Sequence changes in a minibinder against a putative restriction endonuclease domain

The target is a putative restriction endonuclease domain-containing protein from Cytophagales.

Target sequence: MTITEEDFLTKACQQPNQWEYHQGQLVACAPASEAHHQIGQNLADLFSKSAPTTSSLVFIPLADAYVYPDFVLLPSAPILYEAPQQASAVLNPVLVVEIMSPQTKQTDTQLKWGFYQQVSHLEQYLLIDEQRPLLQLFTRNEQGWKLEIIKHSDNTKPFLLHNQEVLLKDIYQQVV

Starting binder sequence: MSKKEKETEKEAKKKKKERKEKEIKKLEEEIKKEKDEKKKKMKEYRIKALEKLVKALEKELKE

Modelled complex:
């Protein structure tokens, strides 16, 4: 559904966490499965003592997008955008996580990945498959982005998310 | 972090800053031609967001 940026921000203020703006398109946030919720809780637990985490609207001006990532890490000095509709968004996440359902997989791997590449401070983009132990981890480097695929066979091999060692098994704890 | 890695990171930050400055200039030119006051205002707020990011990158480049 086509929408102006102004009308989107009015709608987002009235109905938080329900709508995204993708370059002039109003997009409904997908409902979360039980697996999605459990993975989200596991991420929150893993980072409970780390840099500020928040479930917030993210504005990406160079991508013309407003999104609600499933999980974000912010630096100690978050940069806020305050729209005239009293909607608020963050500009500078360092880690973005999307928990993929079959319905969102193509968007998360293609369109939204394109948006997140325009986030100046983004160090990592993590895609978590809600249906099986599979991660796609993009980490910023000198050549652009390095992709690592982390599978069930790597279950106890540590990897780094924003200076914290993480195990695949911890992300999928209690996920059936 | 090696000296080469620090210089590459600094150059990457410069490019990110320059892209945002270029977008700010583009929006400023669009505002001159824009007759719809709501659209003009939204472009002004977008410039403010980009300026905050430019300031942050400038501070990081001086460190």
């Amino acid at each position: 559904m086509t929408i102006t940026e102004e009308d989107f921000l009015t709608k987002a203020c009235q109905q938080p966490n329900q709508w995204e703006y993708h370059q002039g398109q109003l997009v409904a946030c997908a409902p979360a499965s039980e697996a999605h919720h459990q993975i989200g809780q596991n991420l929150a637990d893993l980072f409970s003592k780390s840099a500020p985490t928040t479930s917030s609207l993210v504005f990406i001006p160079l991508a013309d997008a407003y999104v609600y990532p499933d999980f974000v890490l912010l630096p100690s000095a978050p940069i806020l955008y305050e729209a005239p509709q009293q909607a608020s968004a963050v500009l500078n996440p360092v880690l973005v996580v999307e928990i993929m359902s079959p319905q969102t997989k193509q968007t998360d791997t293609q369109l939204k990945w394109g948006f997140y590449q325009q986030v100046s401070h983004l160090e990592q983009y993590l895609l978590i498959d809600e249906q099986r132990p599979l991660l796609q981890l993009f980490t910023r480097n000198e050549q652009g982005w390095k992709l690592e695929i982390i599978k069930h066979s790597d279950n106890t091999k540590p990897f780094l998310l924003h200076n914290q060692e993480v195990l695949l098994k911890d992300i999928y704890q209690q996920v059936v | 972090m090696s000296k080469k890695e620090k210089e590459t990171e600094k150059e990457a930050k410069k490019k990110k800053k320059e892209r945002k400055e270029k977008e700010i200039k583009k929006l400023e030119e669009e505002i001159k031609k824009e007759k719809d006051e709501k659209k003009k205002k939204m472009k002004e707020y977008r410039i403010k967001a980009l300026e905050k990011l430019v300031k942050a990158l400038e501070k990081e480049l001086k460190e």

All structures and binding effects described here are computed, and none has been measured.

The first design, T8A/E11R/K41R, leaves the modelled interaction about as strong as that of the starting binder, which remains the parent sequence. Alanine at position 8 touches target E142 as threonine did, while positions 11 and 41 make no lasting contact before or after.

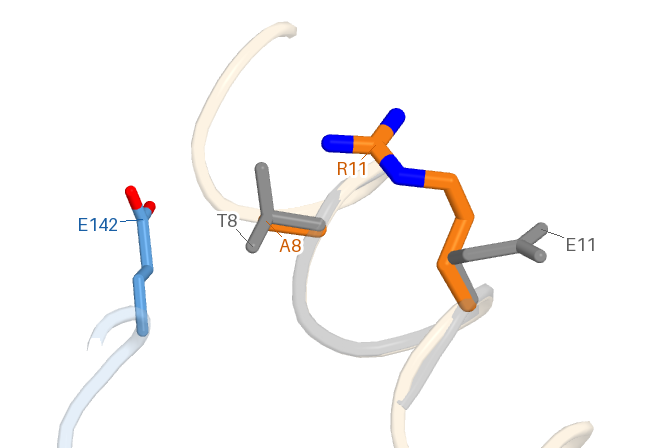
T8A and E11R near target E142, with old side chains in gray, new ones in orange and target residues in blue. Only one of the repeated predictions is pictured each time, with dashes for its possible hydrogen bonds; the text counts only contacts that most of the models share.

R19K/K41R/M42H is also level with the parent sequence by the score and is not kept. K19 retains the arginine's hydrogen bond to target Q118, and R41 forms a salt bridge with target E6. Whereas M42 lay against target E5, E6 and P84, the histidine lies against E5 and Y21 and hydrogen-bonds to D64. Losses may offset these gains, since binder Y45 leaves target Y81 and binder R46 loses its salt bridge to target E5.

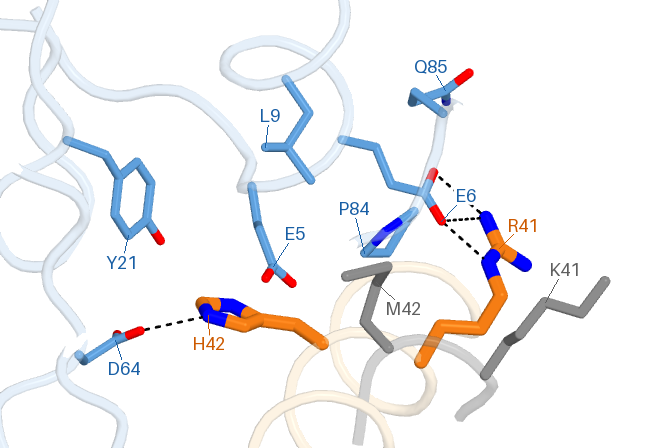
M42H and K41R with target E5, E6, Y21, D64 and P84.

K20Q/K39R/L53K is expected to reduce affinity greatly, and the binder cannot be placed reliably on the target. In the parent sequence, K20 only grazes the target and K39 bonds to target E6 through its backbone. L53 rests on target L91, so a charge at this hydrophobic contact is the likeliest cause.

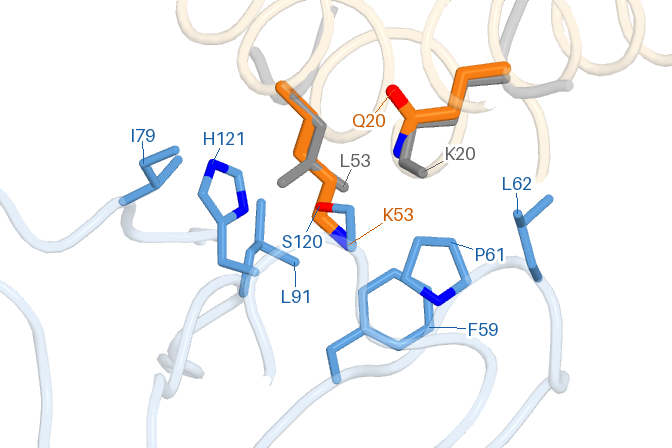
L53K and K20Q overlaid on the parent pose, near target L62, L91 and S120.

With E23Q/K39Q/A49K, the modelled interaction gets much weaker and again has no dependable pose. Binder E23 had touched target L62, and A49 had nestled among target F59, Y81 and L91. A long, charged lysine probably cannot fit where a methyl group sat, although its effect is not separated from those of the glutamines.

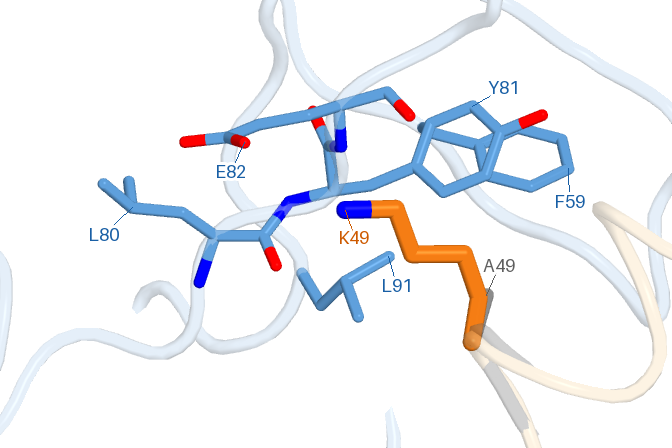
A49K overlaid on the parent pose, among target F59, Y81 and L91.

E5D/K38R/L50K is far inferior by the score. Shortening binder E5 takes it away from the like charge of target E142, and R38 gains a salt bridge to target E6, both seemingly favorable. However, L50 covered target P61 and L62, and the lysine keeps only P61. On the first helix, binder T8 and K16 also let go of target E142 and S120. Lost packing appears to outweigh the better charge pairing.

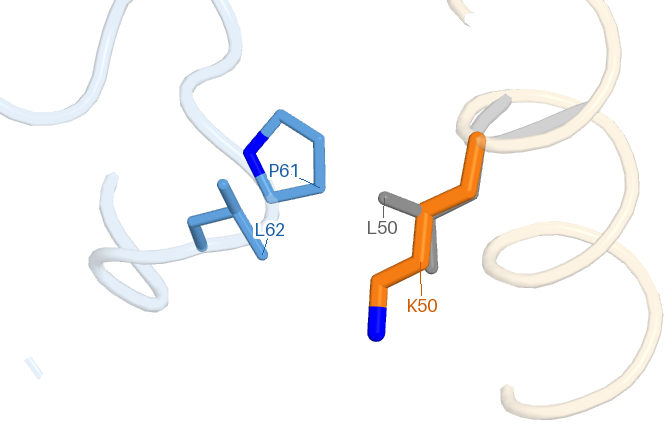
L50K beside target P61 and L62.

A large fall in predicted affinity also follows E5Y/K39F/M42Q. The tyrosine settles against target E142, but F39 lacks the backbone hydrogen bond that K39 made to target E6. Q42 stays on target E5 and E6 while giving up methionine's contact with P84. Either loss could loosen this end of the second helix.

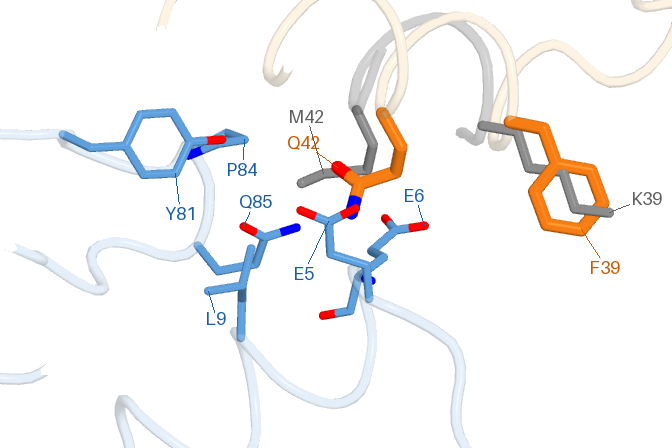
M42Q and K39F near target E5, E6 and P84.

For T8A/K52M/E58T, the modelled interaction is much weaker, with no trustworthy placement. T8A was tolerated earlier and E58 had no persistent contact, which directs suspicion to position 52. Lysine there lies along target I79 and donates a hydrogen bond to the backbone of target L80. Methionine can mimic its hydrocarbon stem but not its amino group.

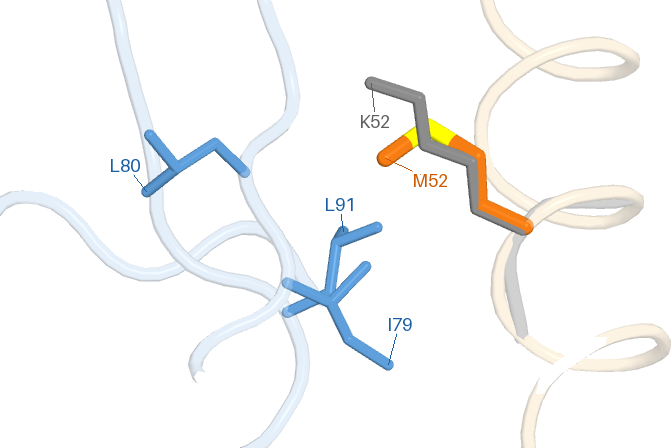
K52M overlaid on the parent pose, beside target I79 and L80.

Y45F/L53W/E60Y is expected to reduce affinity sharply and leaves the binding mode unresolved. Y45 had packed against target Y81, A83 and P84, L53 against target L91, and E60 had hydrogen-bonded to target H121. Tryptophan may be too bulky for the leucine's place, but the removal of the hydroxyl at 45 or the carboxylate at 60 could also matter.

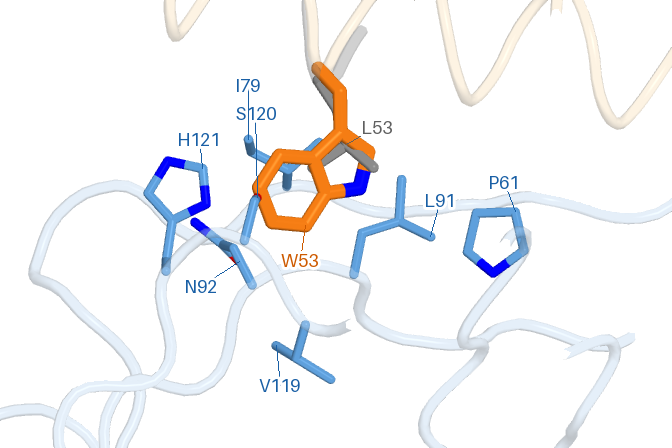
L53W overlaid on the parent pose, near target P61, L91 and H121.

K4A/A12I/K16E is superior by the score and becomes the parent sequence. Position 4 stays clear of the target. A12 had no regular contact, whereas isoleucine reaches the target loop at R140, N141 and E142. K16 had bonded to the backbone of target S120 but stood close to the positive R140; glutamate gives up that bond, still touches S120 and forms a salt bridge with R140. Added packing and the replacement of repulsion by attraction probably both help, though their shares are unknown.

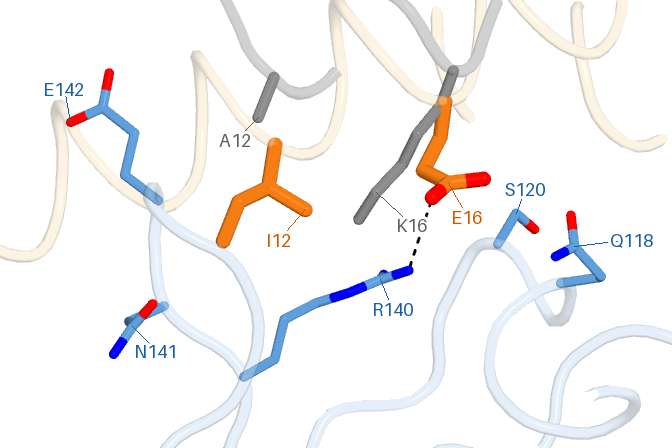
K16E and A12I with target S120, R140, N141 and E142.

The modelled interaction gets weaker with K22R/K35S/Y45N. Positions 22 and 35 have no sustained contact in either form. N45 touches target Y81 and P84 as the tyrosine did, but neighboring binder M42 loses P84. In this setting, the smaller amide seems to give up the ring's surface without gaining hydrogen bonds in return.

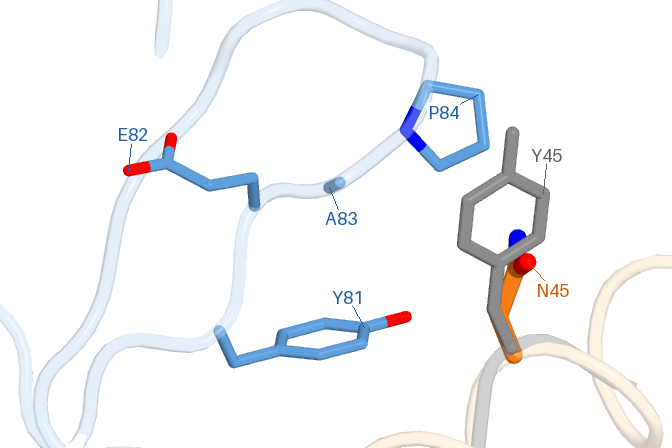
Y45N beside target Y81 and P84.

E23L/K41L/R46L is far inferior by the score, and no reliable complex emerges. E23 had touched target L62, and K41 only brushed target P84. R46, by contrast, formed salt bridges to target E5 and D64 while lying against F59 and P61. Leucine can supply only the nonpolar part of that role, making it the most plausible source of the loss.

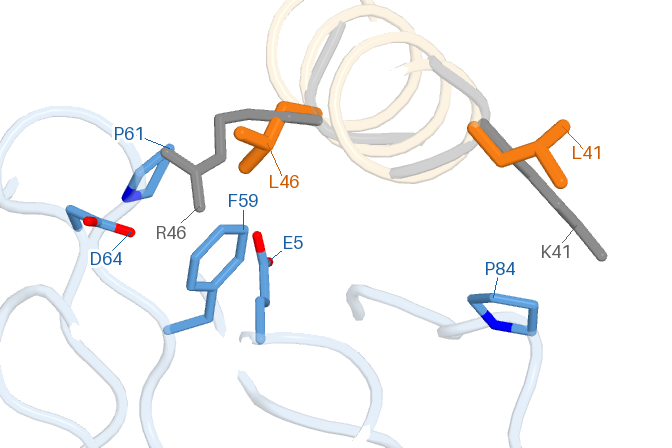
R46L and K41L overlaid on the parent pose, near target E5, F59, P61, D64 and P84.

E16K/Y45F/E60R is expected to reduce affinity substantially. F45 preserves the tyrosine's contacts with target Y81 and P84. Restoring K16, however, trades the salt bridge with target R140 for repulsion, and binder I12 slips off that arginine. R60 only skims target H121, to which the glutamate was hydrogen-bonded. The result is consistent with a preference for acids at 16 and 60, without isolating either.

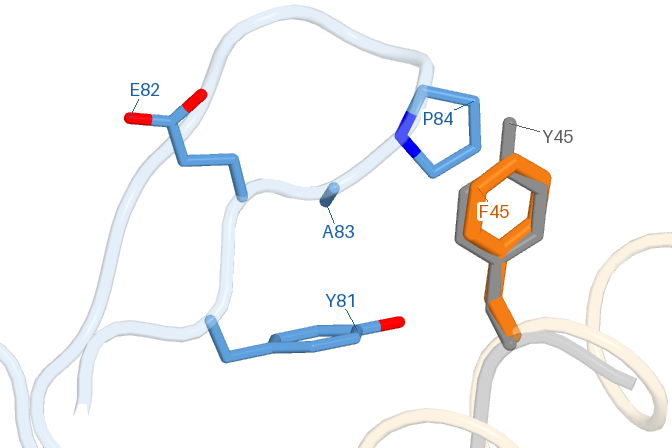
Y45F beside target Y81 and P84.

K38Q/K52R/L53F makes the modelled interaction much weaker and the pose uncertain. The original binder residues contacted target E6, I79 with L80, and L91, respectively. Although K52R keeps the charge and L53F the hydrophobic character, both add bulk at adjacent positions, which suggests that shape matters here as well as chemical class.

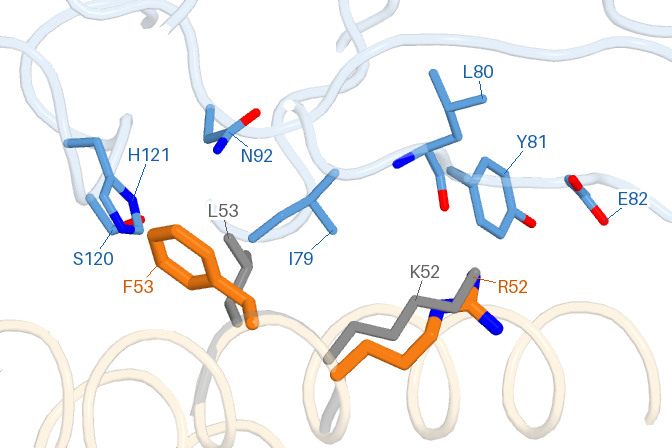
L53F and K52R overlaid on the parent pose, near target I79, L80 and Y81.

E37K/M42H/Y45N is expected to enhance affinity and is carried forward as the parent sequence. Position 37 remains off the interface. H42 exchanges methionine's contacts with target E6 and P84 for packing against Y21 and a hydrogen bond to D64, while keeping E5. N45 now hydrogen-bonds to target E5, Y66 and Y81, where tyrosine offered only packing. Binder K38 also gains a salt bridge to target E6, and R46 bonds to the backbone of target P61 and L62.

M42H appeared earlier in a neutral design and Y45N in an inferior one. The two sit a helical turn apart and may cooperate, with histidine letting asparagine reach its polar partners. This remains an inference, because the accompanying changes differed each time.

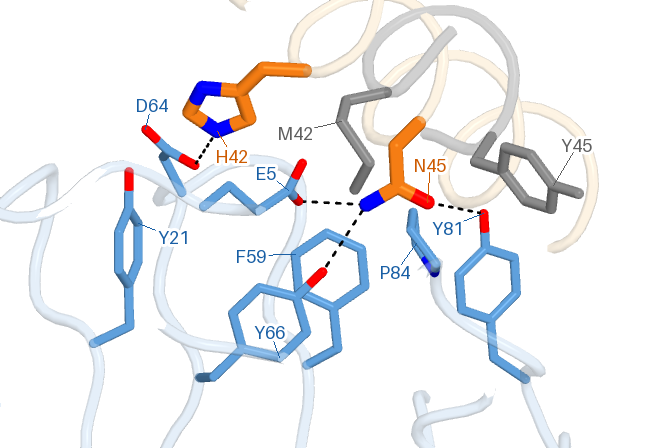
Y45N and M42H with target E5, Y21, D64, Y66 and Y81.

E11R/E34S/L61I leaves predicted affinity essentially unchanged and is not adopted. Binder positions 34 and 61 have no stable contact. R11 turns the glutamate's repulsion with target E142 into a salt bridge, but binder H42 loses target Y21. The new ion pair may be too exposed to water to contribute much.

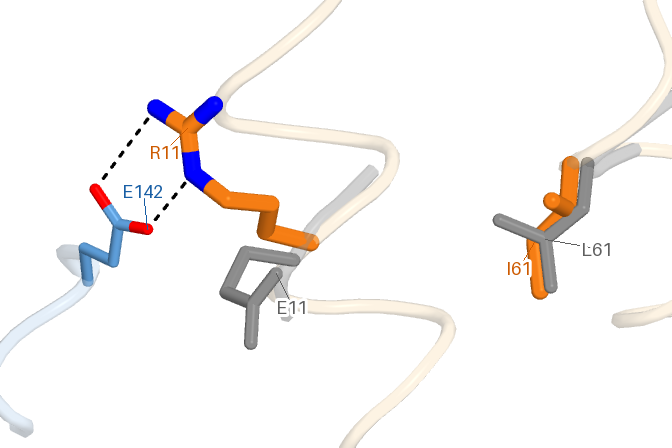
E11R and L61I, with target E142 drawn.

With T8A/E11R/R19K, the modelled interaction gets much weaker. Positions 8 and 11 both lose target E142, and K19 gives up the arginine's contact with target L62 while staying near the like charge of R140. Binder I12 and E16 also lose packing against the target, so the first helix appears to shift. Each change has occurred in a neutral design, and the contacts do not reveal why this combination disturbs the helix.

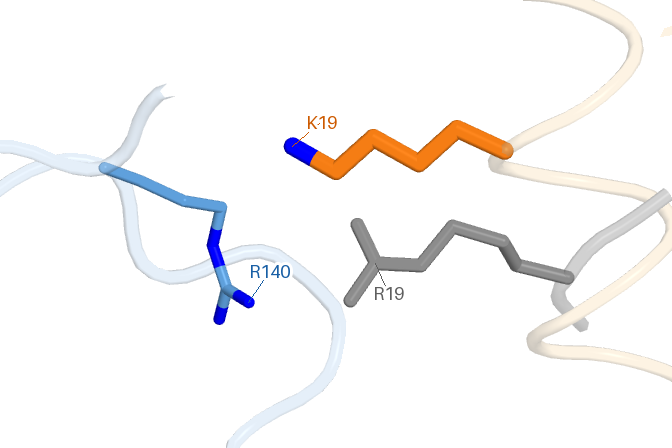
R19K near target R140, with the parent binder overlaid on the new pose.

T8A/R19K/K32A ties with the parent sequence by the score and does not replace it. A8 keeps the contact with target E142, and position 32 stays away from the target. K19 holds on to target L62 and swaps its proximity to R140 for a hydrogen bond to Q118. T8A and R19K can therefore be tolerated together, here with E11 left in place.

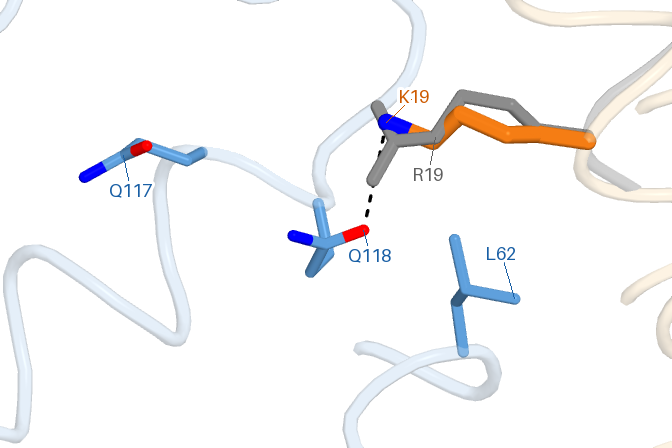
R19K with target L62, Q117 and Q118.

The best design overall carries K4A/A12I/K16E/E37K/M42H/Y45N. It is far superior to the starting binder by the score, and its interface is predicted with confidence.

Final binder sequence: MSKAEKETEKEIKKKEKERKEKEIKKLEEEIKKEKDKKKKKHKENRIKALEKLVKALEKELKE

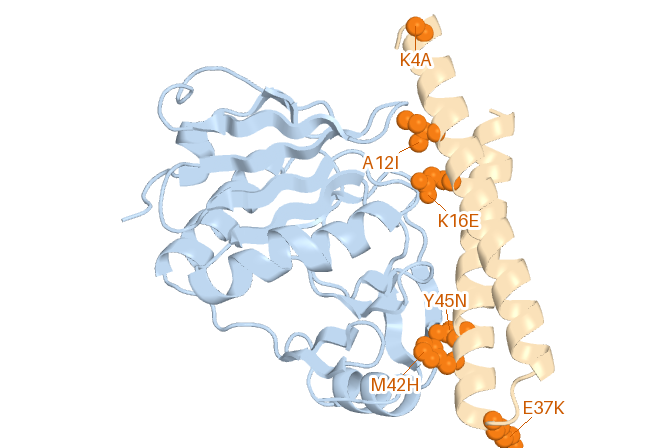
The final complex, with the target in pale blue, the binder in pale orange and side chains that differ from the start as orange spheres.

The predictions favor a binder whose second helix carries most of the interface. A small A49 and the aliphatic L50 and L53 cover the target's hydrophobic patch of F59, P61, L62, Y81 and L91. Beside them, H42 and N45 together supply hydrogen bonds to target E5, D64, Y66 and Y81, while R46 and K52 donate hydrogen bonds to the target backbone. At the edges, K38 pairs with target E6 and E60 with target H121. On the first helix, the favored combination is a branched hydrophobic residue at 12, against the target's R140–E142 loop, and an acid at 16, facing R140.

The predictions argue against lysine at 49, 50 or 53, aromatic bulk at 53, a positive charge at 16, replacement of K39, R46 or K52, and asparagine at 45 without histidine at 42. Because every design combines several changes, these preferences are inferred from the pattern of results and are not established for any single position.